The target is a bacterial arsenate reductase.

Target sequence: MKRYLLWHNPRCSKSREALALLAGRGIEAEIVDYLGQPPSPARLRELLRKLGGDPRALVRFKEDEAKALGLKPDDERSPAGWADLLAEHPRLIERPVLEHGDRAVIGRPPEKLLELL

Starting nanobody, numbered sequentially along its chain: EVQLVESGGGLVQPGGSLRLSCAASGFTISEYLMAWYRQAPGKGRELVAGIFTDGFTFYADSVKGRFTISRDNAKNTLYLQMNSLRPEDTAVYYCAAIRISFRGGGPTKMYWGQGTLVTVSS

Predicted complex (target, then binder):
């Protein structure tokens, strides 16, 4: 059975709710502590591949750190470019994110994570 | 040995109130995410409310303003005050304790009670 990995920020209400939703469905998710143990660019490229679609969905453009870097929502850098940026600035990673097998979903709102069950 | 024992369920009329209790033994509730879930007949188990180790609380939209989660660390007991009850609140209510390891990314652990039945009916 492939494991469930939850990218989790314990200070984020949506991320906290996601944890409880998964637990209620009997999912013992493995926590990815991306703030305490920042992911490598390779790990983020893998996540972006599993997410599919626009890599900018994983970027928190409204954060003060994003504004300080001059990041714009229309920036068309490659997925690898976004992975490098997010590895250097892990606070910009959107959360929660659930990984299972070759798929991942951003939980905004948190109930979207249930799509992978 | 970890145990969670719910009590306080029963039959109540719409608009009424109940207070559920969950007595914990074998662990200290202040060190866990404590939560209430419910399961209505023919439906999946759903999250109702939770209280994190730091005291942060959260509620399902369907119960906000009507239900209050709290804990008494001295009695090692979790509570759910349910006001303005509606027929759709009818369910078996479960207490749960969730251990989260943030360091090392290890899996979460869940402990469940046996449940207490709440019936809201005229």
């Amino acid at each position: 059975m492939k494991r469930y990995l939850l990218w989790h920020n314990p200070r984020c209400s949506k991320s906290r709710e996601a944890l409880a939703l998964l637990a209620g469905r009997g999912i013992e998710a493995e926590i990815v502590d991306y703030l305490g143990q920042p992911p490598s660019p390779a790990r983020l490229r893998e996540l972006l591949r599993k997410l599919g679609g626009d890599p900018r969905a994983l970027v928190r453009f409204k954060e003060d750190e994003a504004k300080a870097l001059g990041l714009k929502p229309d920036d068309e850098r490659s997925p690898a470019g976004w992975a490098d940026l997010l590895a250097e600035h892990p606070r910009l990673i959107e959360r929660p994110v659930l990984e299972h097998g070759d798929r991942a979903v951003i939980g905004r709102p948190p109930e979207k994570l249930l799509e992978l069950l | 040995e970890v145990q969670l024992v719910e009590s306080g369920g029963g039959l109540v009329q719409p608009g009424g109130s109940l207070r559920l209790s969950c007595a914990a033994s074998g662990f200290t509730i202040s060190e866990y995410l404590m939560a209430w879930y419910r399961q209505a007949p023919g439906k999946g188990r759903e999250l109702v409310a939770g209280i994190f180790t730091d005291g942060f609380t959260f509620y399902a939209d369907s119960v906000k303003g009507r239900f209050t989660i709290s804990r008494d660390n001295a009695k090692n007991t979790l509570y759910l005050q349910m006001n303005s009850l509606r027929p759709e609140d009818t369910a078996v209510y479960y207490c749960a304790a969730i251990r989260i390891s943030f360091r090392g990314g290890g899996p979460t652990k869940m402990y469940w009670g046996q449940g207490t039945l709440v019936t809201v009916s005229s």

All structures and outcomes here are computed predictions, and none has been tested by experiment.

Problem: Label the variant with binder Ile98 to Phe and Thr108 to Phe as a gain, a loss or neutral for predicted binding.

Solution: Loss, so the starting nanobody remains the working design. In its CDR3 loop, Ile98 rests on target Ala23, while Thr108 hydrogen-bonds to the backbone of target Ala29 and touches target Ile31. The variant has no reliable placement on the target. The rings may be too bulky, but neither mutation can be blamed individually.

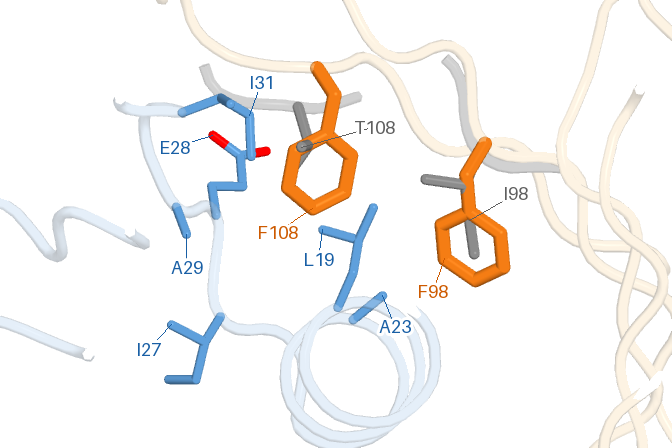
Ile98 to Phe and Thr108 to Phe near target Ala23, Ala29 and Ile31, with old side chains gray, new ones orange and target residues blue. Only one of the repeated predictions is pictured each time, with dashes for its possible hydrogen bonds; a bond that most other predictions lack is treated as absent in the text.

Problem: In your opinion, does Ile98 to Arg push predicted affinity up or down?

Solution: Down. Isoleucine offers a nonpolar partner for the methyl group of target Ala23. A long, charged arginine probably suits that helix surface less well, although its contacts cannot be predicted with confidence.

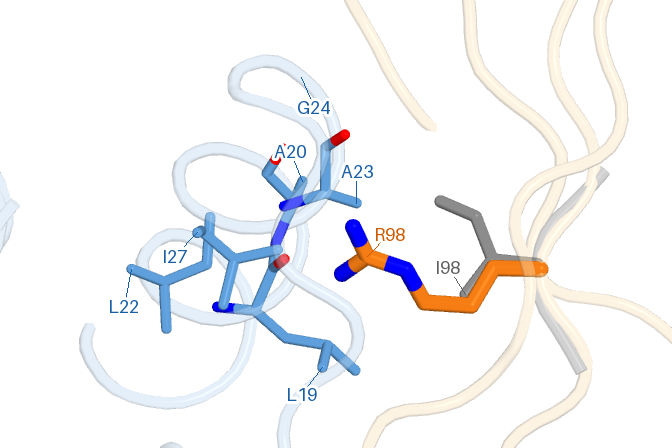
Ile98 to Arg, overlaid on the working design's pose, near target Leu19, Ala20 and Ala23.

Problem: If I introduce Gly106 to Arg, does predicted binding go down?

Solution: No, it goes up, and this becomes the working design. Glycine grazes target Glu30 and Ile31, and arginine only grazes Glu30, with no salt bridge. Elsewhere, binder Leu33 gains contact with target Ala20, and binder Met110 with target Gly26 and Glu28. Replacing a flexible glycine may help indirectly by settling the loop.

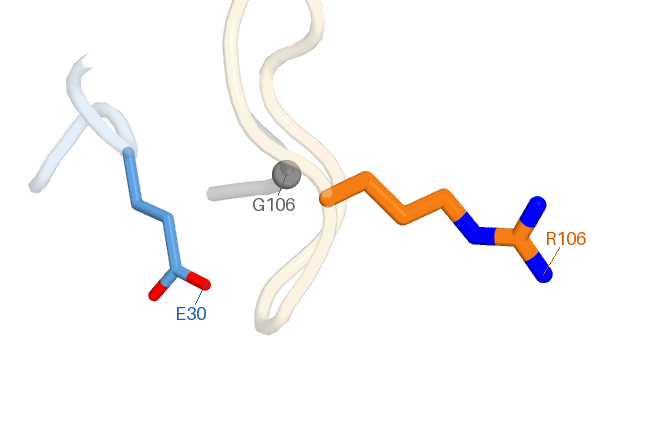
Gly106 to Arg beside target Glu30.

Problem: Is the variant with Phe56 to Asp and Ile98 to Tyr predicted to be a stronger or weaker binder than the working design?

Solution: Much weaker. Phe56, in CDR2, lies against target Ser13 and Arg16, and Ile98 against target Ala23, but the variant's pose is uncertain. Removing one ring, crowding the helix with another, or both could be responsible.

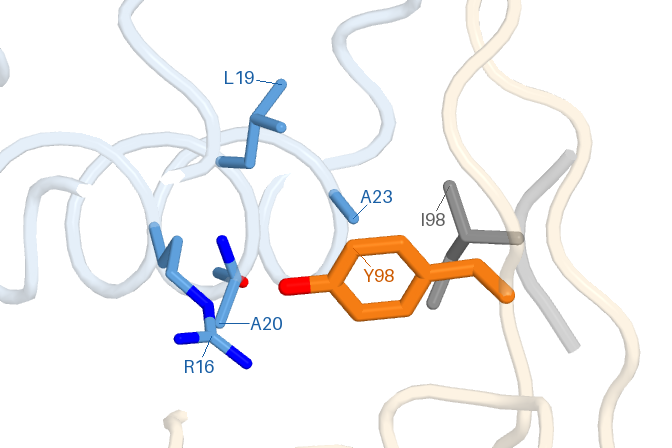
Ile98 to Tyr near target Arg16, Leu19, Ala20 and Ala23.

Problem: Does Thr108 to Val bring about stronger predicted binding than the working design's?

Solution: No, the two roughly match, and threonine stays. Valine keeps the backbone-to-backbone hydrogen bond with target Ala29 but lacks the hydroxyl for the second bond, and it leans on target Glu28 instead of Ile31. Its similar size and branched shape seem sufficient.

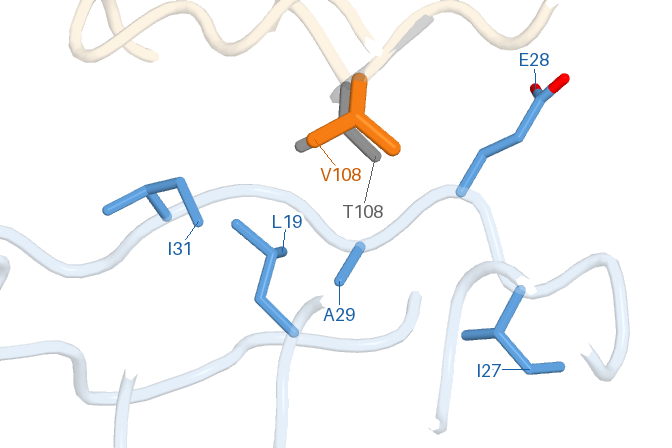
Thr108 to Val near target Glu28, Ala29 and Ile31.

Problem: Label Thr108 to Lys as a gain, a loss or neutral for predicted binding.

Solution: A large loss. No dependable bound arrangement emerges. Threonine sits close enough to pair its backbone with that of target Ala29, and such a close approach may leave little room for a long, charged side chain.

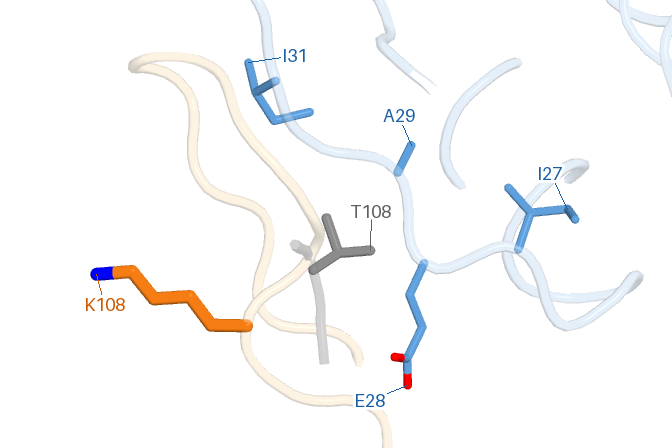
Thr108 to Lys, overlaid on the working design's pose, near target Glu28, Ala29 and Ile31.

Problem: Would you expect Phe56 to His to move computed affinity up or down?

Solution: Neither direction, it seems, so phenylalanine stays. Histidine gives up the packing against target Ser13 and only brushes target Arg16, while binder Phe58 loses contact with target Glu17. A smaller, more polar ring is apparently adequate here.

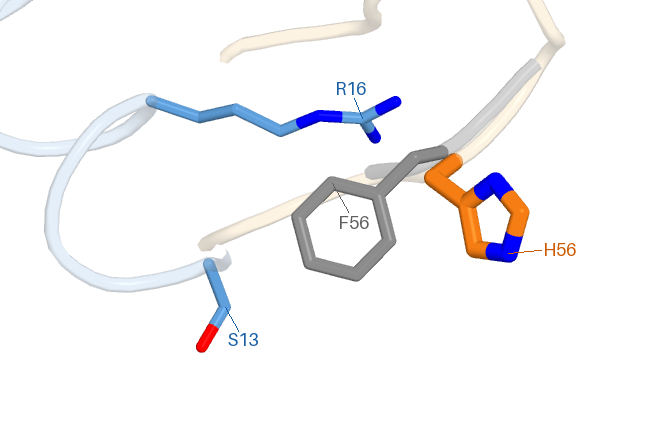
Phe56 to His beside target Ser13 and Arg16.

Problem: If I introduce Thr108 to Asp, does predicted binding go down?

Solution: Yes, it drops sharply. Threonine's hydroxyl can donate a hydrogen bond to the backbone of target Ala29, which aspartate's carboxylate cannot. Valine manages without that bond, however, so the likelier cost is a negative charge close to the target's backbone and its Glu28. The variant's pose is too uncertain to confirm this.

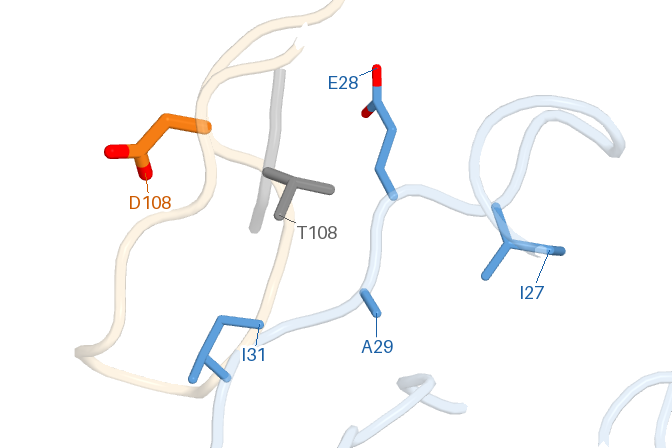
Thr108 to Asp, overlaid on the working design's pose, near target Glu28, Ala29 and Ile31.

Problem: With Phe102 to Tyr and Thr108 to Asn, is modelled binding stronger or weaker than in the working design?

Solution: Weaker. Phe102 nestles against target His8, Pro10, Ile31 and Asp33, whereas tyrosine only skims that patch. Asparagine loses both hydrogen bonds to target Ala29, and binder Leu33, Ile100 and Met110 also shed contacts. The loop appears to loosen, though either mutation could be the cause.

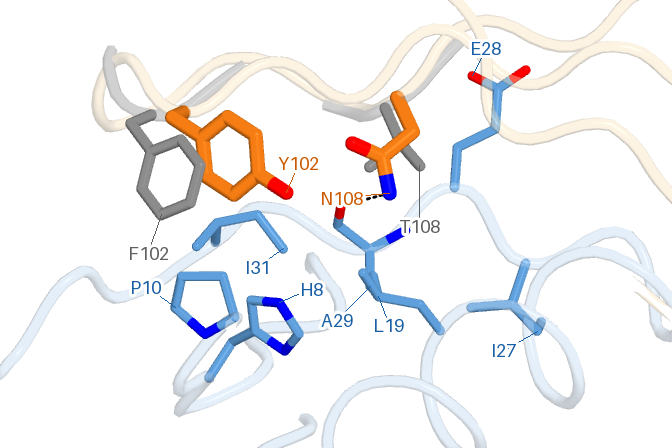
Phe102 to Tyr and Thr108 to Asn near target His8, Pro10, Ala29 and Ile31.

Problem: Do Thr108 to Phe and Met110 to Lys together strengthen predicted binding?

Solution: No, it weakens greatly. In the working design, Thr108 bonds to target Ala29 and Met110 lies across target Ala23, Gly26 and Glu28. The variant cannot be placed reliably. Bulk at 108 and charge at 110 are both plausible causes, and this design does not separate them.

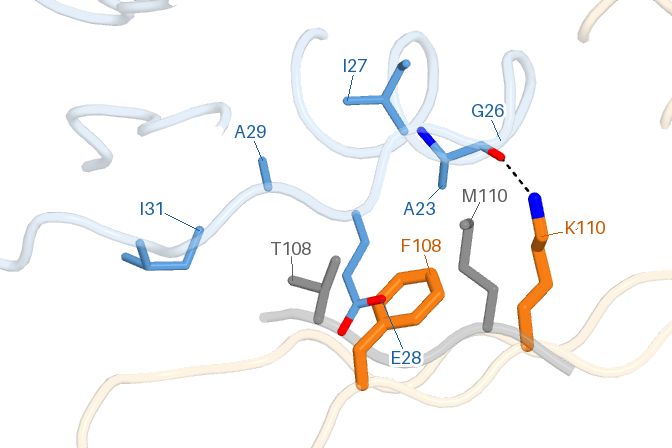
Thr108 to Phe and Met110 to Lys near target Ala23, Gly26, Glu28 and Ala29.

Problem: Label Asp54 to Gln as a gain, a loss or neutral for predicted binding.

Solution: A large loss. Asp54, in CDR2, forms a salt bridge with target Arg16. Glutamine is longer and uncharged, and with it no convincing complex is predicted, which suggests that the charge pair anchors the interface.

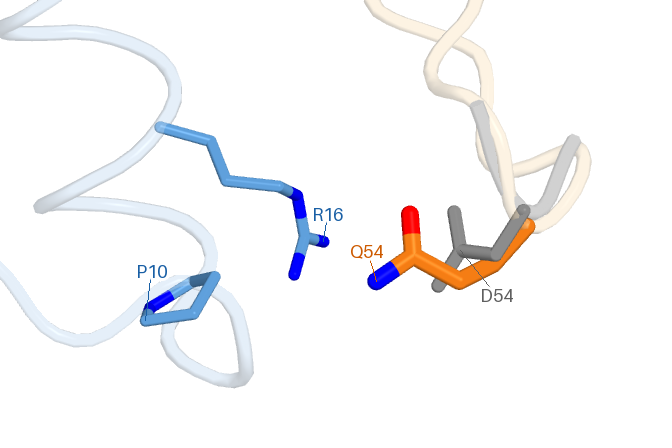
Asp54 to Gln near target Pro10 and Arg16.

Problem: In your view, does Ser101 to Thr push predicted affinity up or down?

Solution: Down. Serine makes only glancing contact with target Ile31, and the variant's pose is unresolved, so the contacts do not explain the result. An added branch might disturb the shape of CDR3.

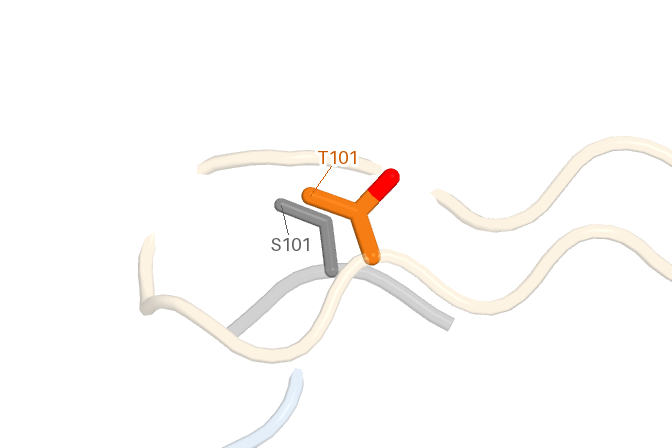
Ser101 to Thr, with no target residue close enough to be drawn.

Problem: If I introduce Met110 to Thr, does predicted binding go down?

Solution: No, it goes up a great deal, and the mutation joins the working design. Threonine keeps the contact with target Ala23 but gives up those with target Gly26 and Glu28. Binder Lys109 now forms a salt bridge with that glutamate, while binder Thr108 loses touch with target Ile31. The shorter side chain may clear the way for the new charge pair.

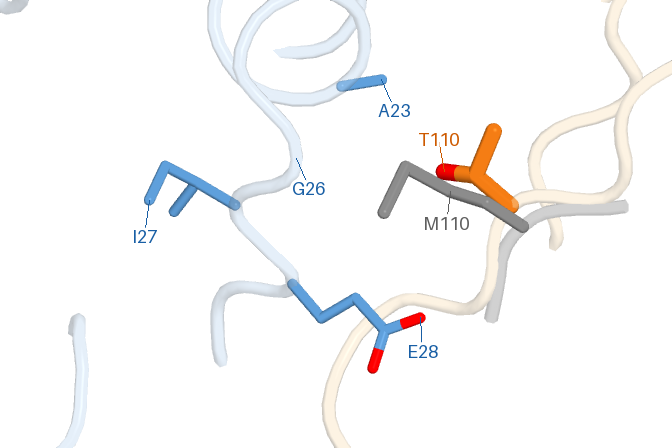
Met110 to Thr near target Ala23, Gly26 and Glu28.

Problem: Is the Pro107 to Leu variant predicted to be a stronger or weaker binder than the working design?

Solution: Neither, about on par, so proline stays. Proline contacts target Glu28 and Glu30, and leucine only the latter. Binder Arg106 gains a backbone hydrogen bond with target Ile31 and packing against it and Asp33. Meanwhile, binder Ile100 leaves target Leu19, and binder Phe102 leaves target His8 and Pro10. These shifts seem to cancel.

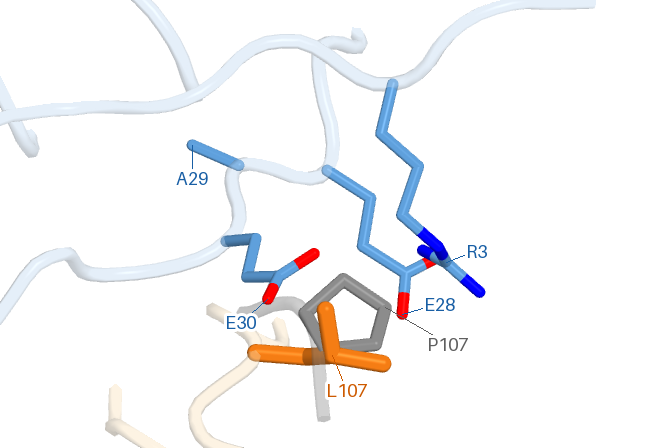
Pro107 to Leu near target Glu28, Ala29 and Glu30.

Problem: Does Arg106 to Met bring about stronger predicted binding?

Solution: No, it about matches the working design, which keeps arginine. Both side chains sit at the fringe of the interface, hardly reaching target Glu30. This suggests that the earlier gain at 106 owes more to replacing glycine than to adding positive charge.

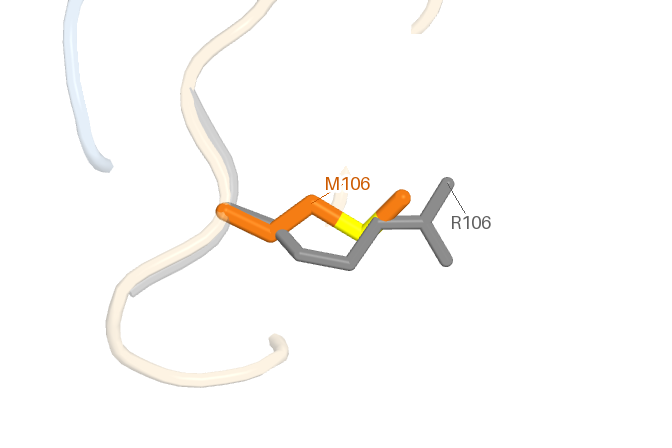
Arg106 to Met, with no target residue near enough to be shown.

Problem: Label Lys109 to His as a gain, a loss or neutral for predicted binding.

Solution: Neutral, and lysine is retained. The salt bridge with target Glu28 becomes a hydrogen bond, and binder Phe102 loses contact with target Asp33. The glutamate appears to accept either kind of polar partner.

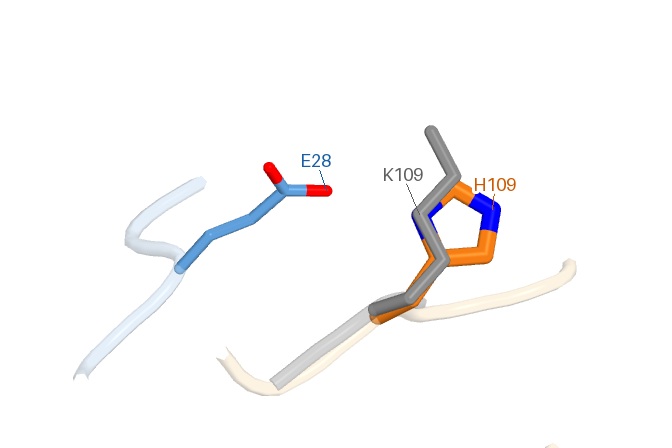
Lys109 to His beside target Glu28.

Problem: Would you say that Phe52 to Tyr with Gly104 to Pro pushes computed affinity up or down?

Solution: Up, and both mutations enter the working design. Tyrosine keeps the ring against target Arg16 and adds a hydrogen bond to its backbone. Gly104 has no lasting target contact, while proline just reaches target Gln37 and may stiffen CDR3. Either mutation could supply the gain, which comes despite binder Leu33, Ile100 and Thr110 losing contact with target Ala20, Ile31 and Ala23, respectively.

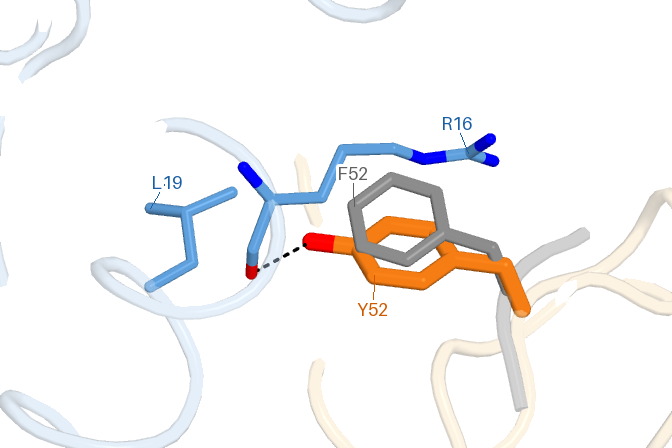
Phe52 to Tyr near target Arg16 and Leu19.

Problem: If I introduce Thr108 to Val into this working design, does predicted binding go down?

Solution: No, it holds steady, and threonine stays. Valine preserves the backbone pairing with target Ala29 and trades the hydroxyl's bond for packing against target Leu19, Glu28 and Ile31. That glutamate loses its salt bridge with binder Lys109 but gains a hydrogen bond from the backbone of binder Thr110, apparently an even exchange.

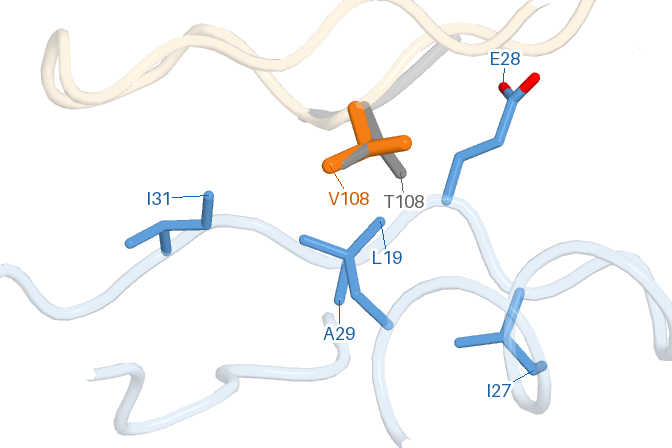
Thr108 to Val near target Leu19, Glu28, Ala29 and Ile31.

The best design overall carries Phe52 to Tyr, Gly104 to Pro, Gly106 to Arg and Met110 to Thr. It has a confidently modelled interface and is predicted to bind far better than the starting nanobody.

Final sequence: EVQLVESGGGLVQPGGSLRLSCAASGFTISEYLMAWYRQAPGKGRELVAGIYTDGFTFYADSVKGRFTISRDNAKNTLYLQMNSLRPEDTAVYYCAAIRISFRPGRPTKTYWGQGTLVTVSS

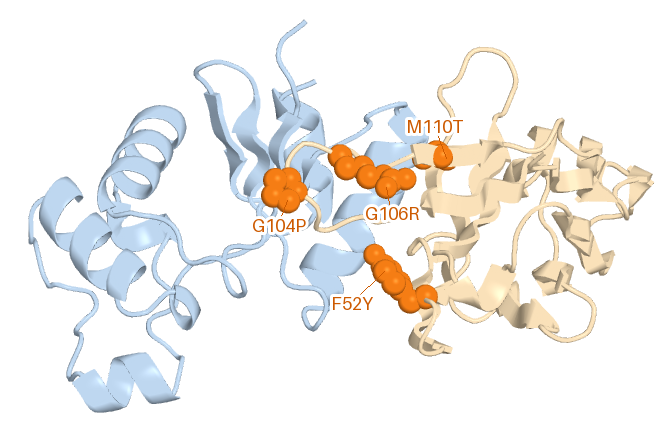
The whole final complex, with the target pale blue, the binder pale orange and side chains that differ from the start as orange spheres.

Against this target, the predictions favor a binder that surrounds target Arg16 with a negative charge at binder position 54 and rings at 52 and 56. Tyrosine at 52 can also bond to the target's backbone, and histidine serves about as well as phenylalanine at 56. Along the same helix, binder Tyr37, Leu47, Phe58 and Trp112 cover the surface around target Ala20 and Gly24, though none is varied here. Nonpolar binder Ile98 and Ile100 meet target Ala23 and Leu19, and binder Phe102 covers the patch around target Pro10 and Ile31.

Along the target loop holding Glu28 and Ala29, the predictions favor a small, branched, uncharged threonine or valine at binder position 108, a polar partner for the glutamate at 109, and threonine over methionine at 110. Arginine or methionine suits 106, while proline at 104 is supported only together with Tyr52. They disfavor losing the acid at 54, arginine at 98, threonine at 101 and either charge at 108. Aromatic rings at 98 or 108 also look risky, although they appear only alongside other mutations.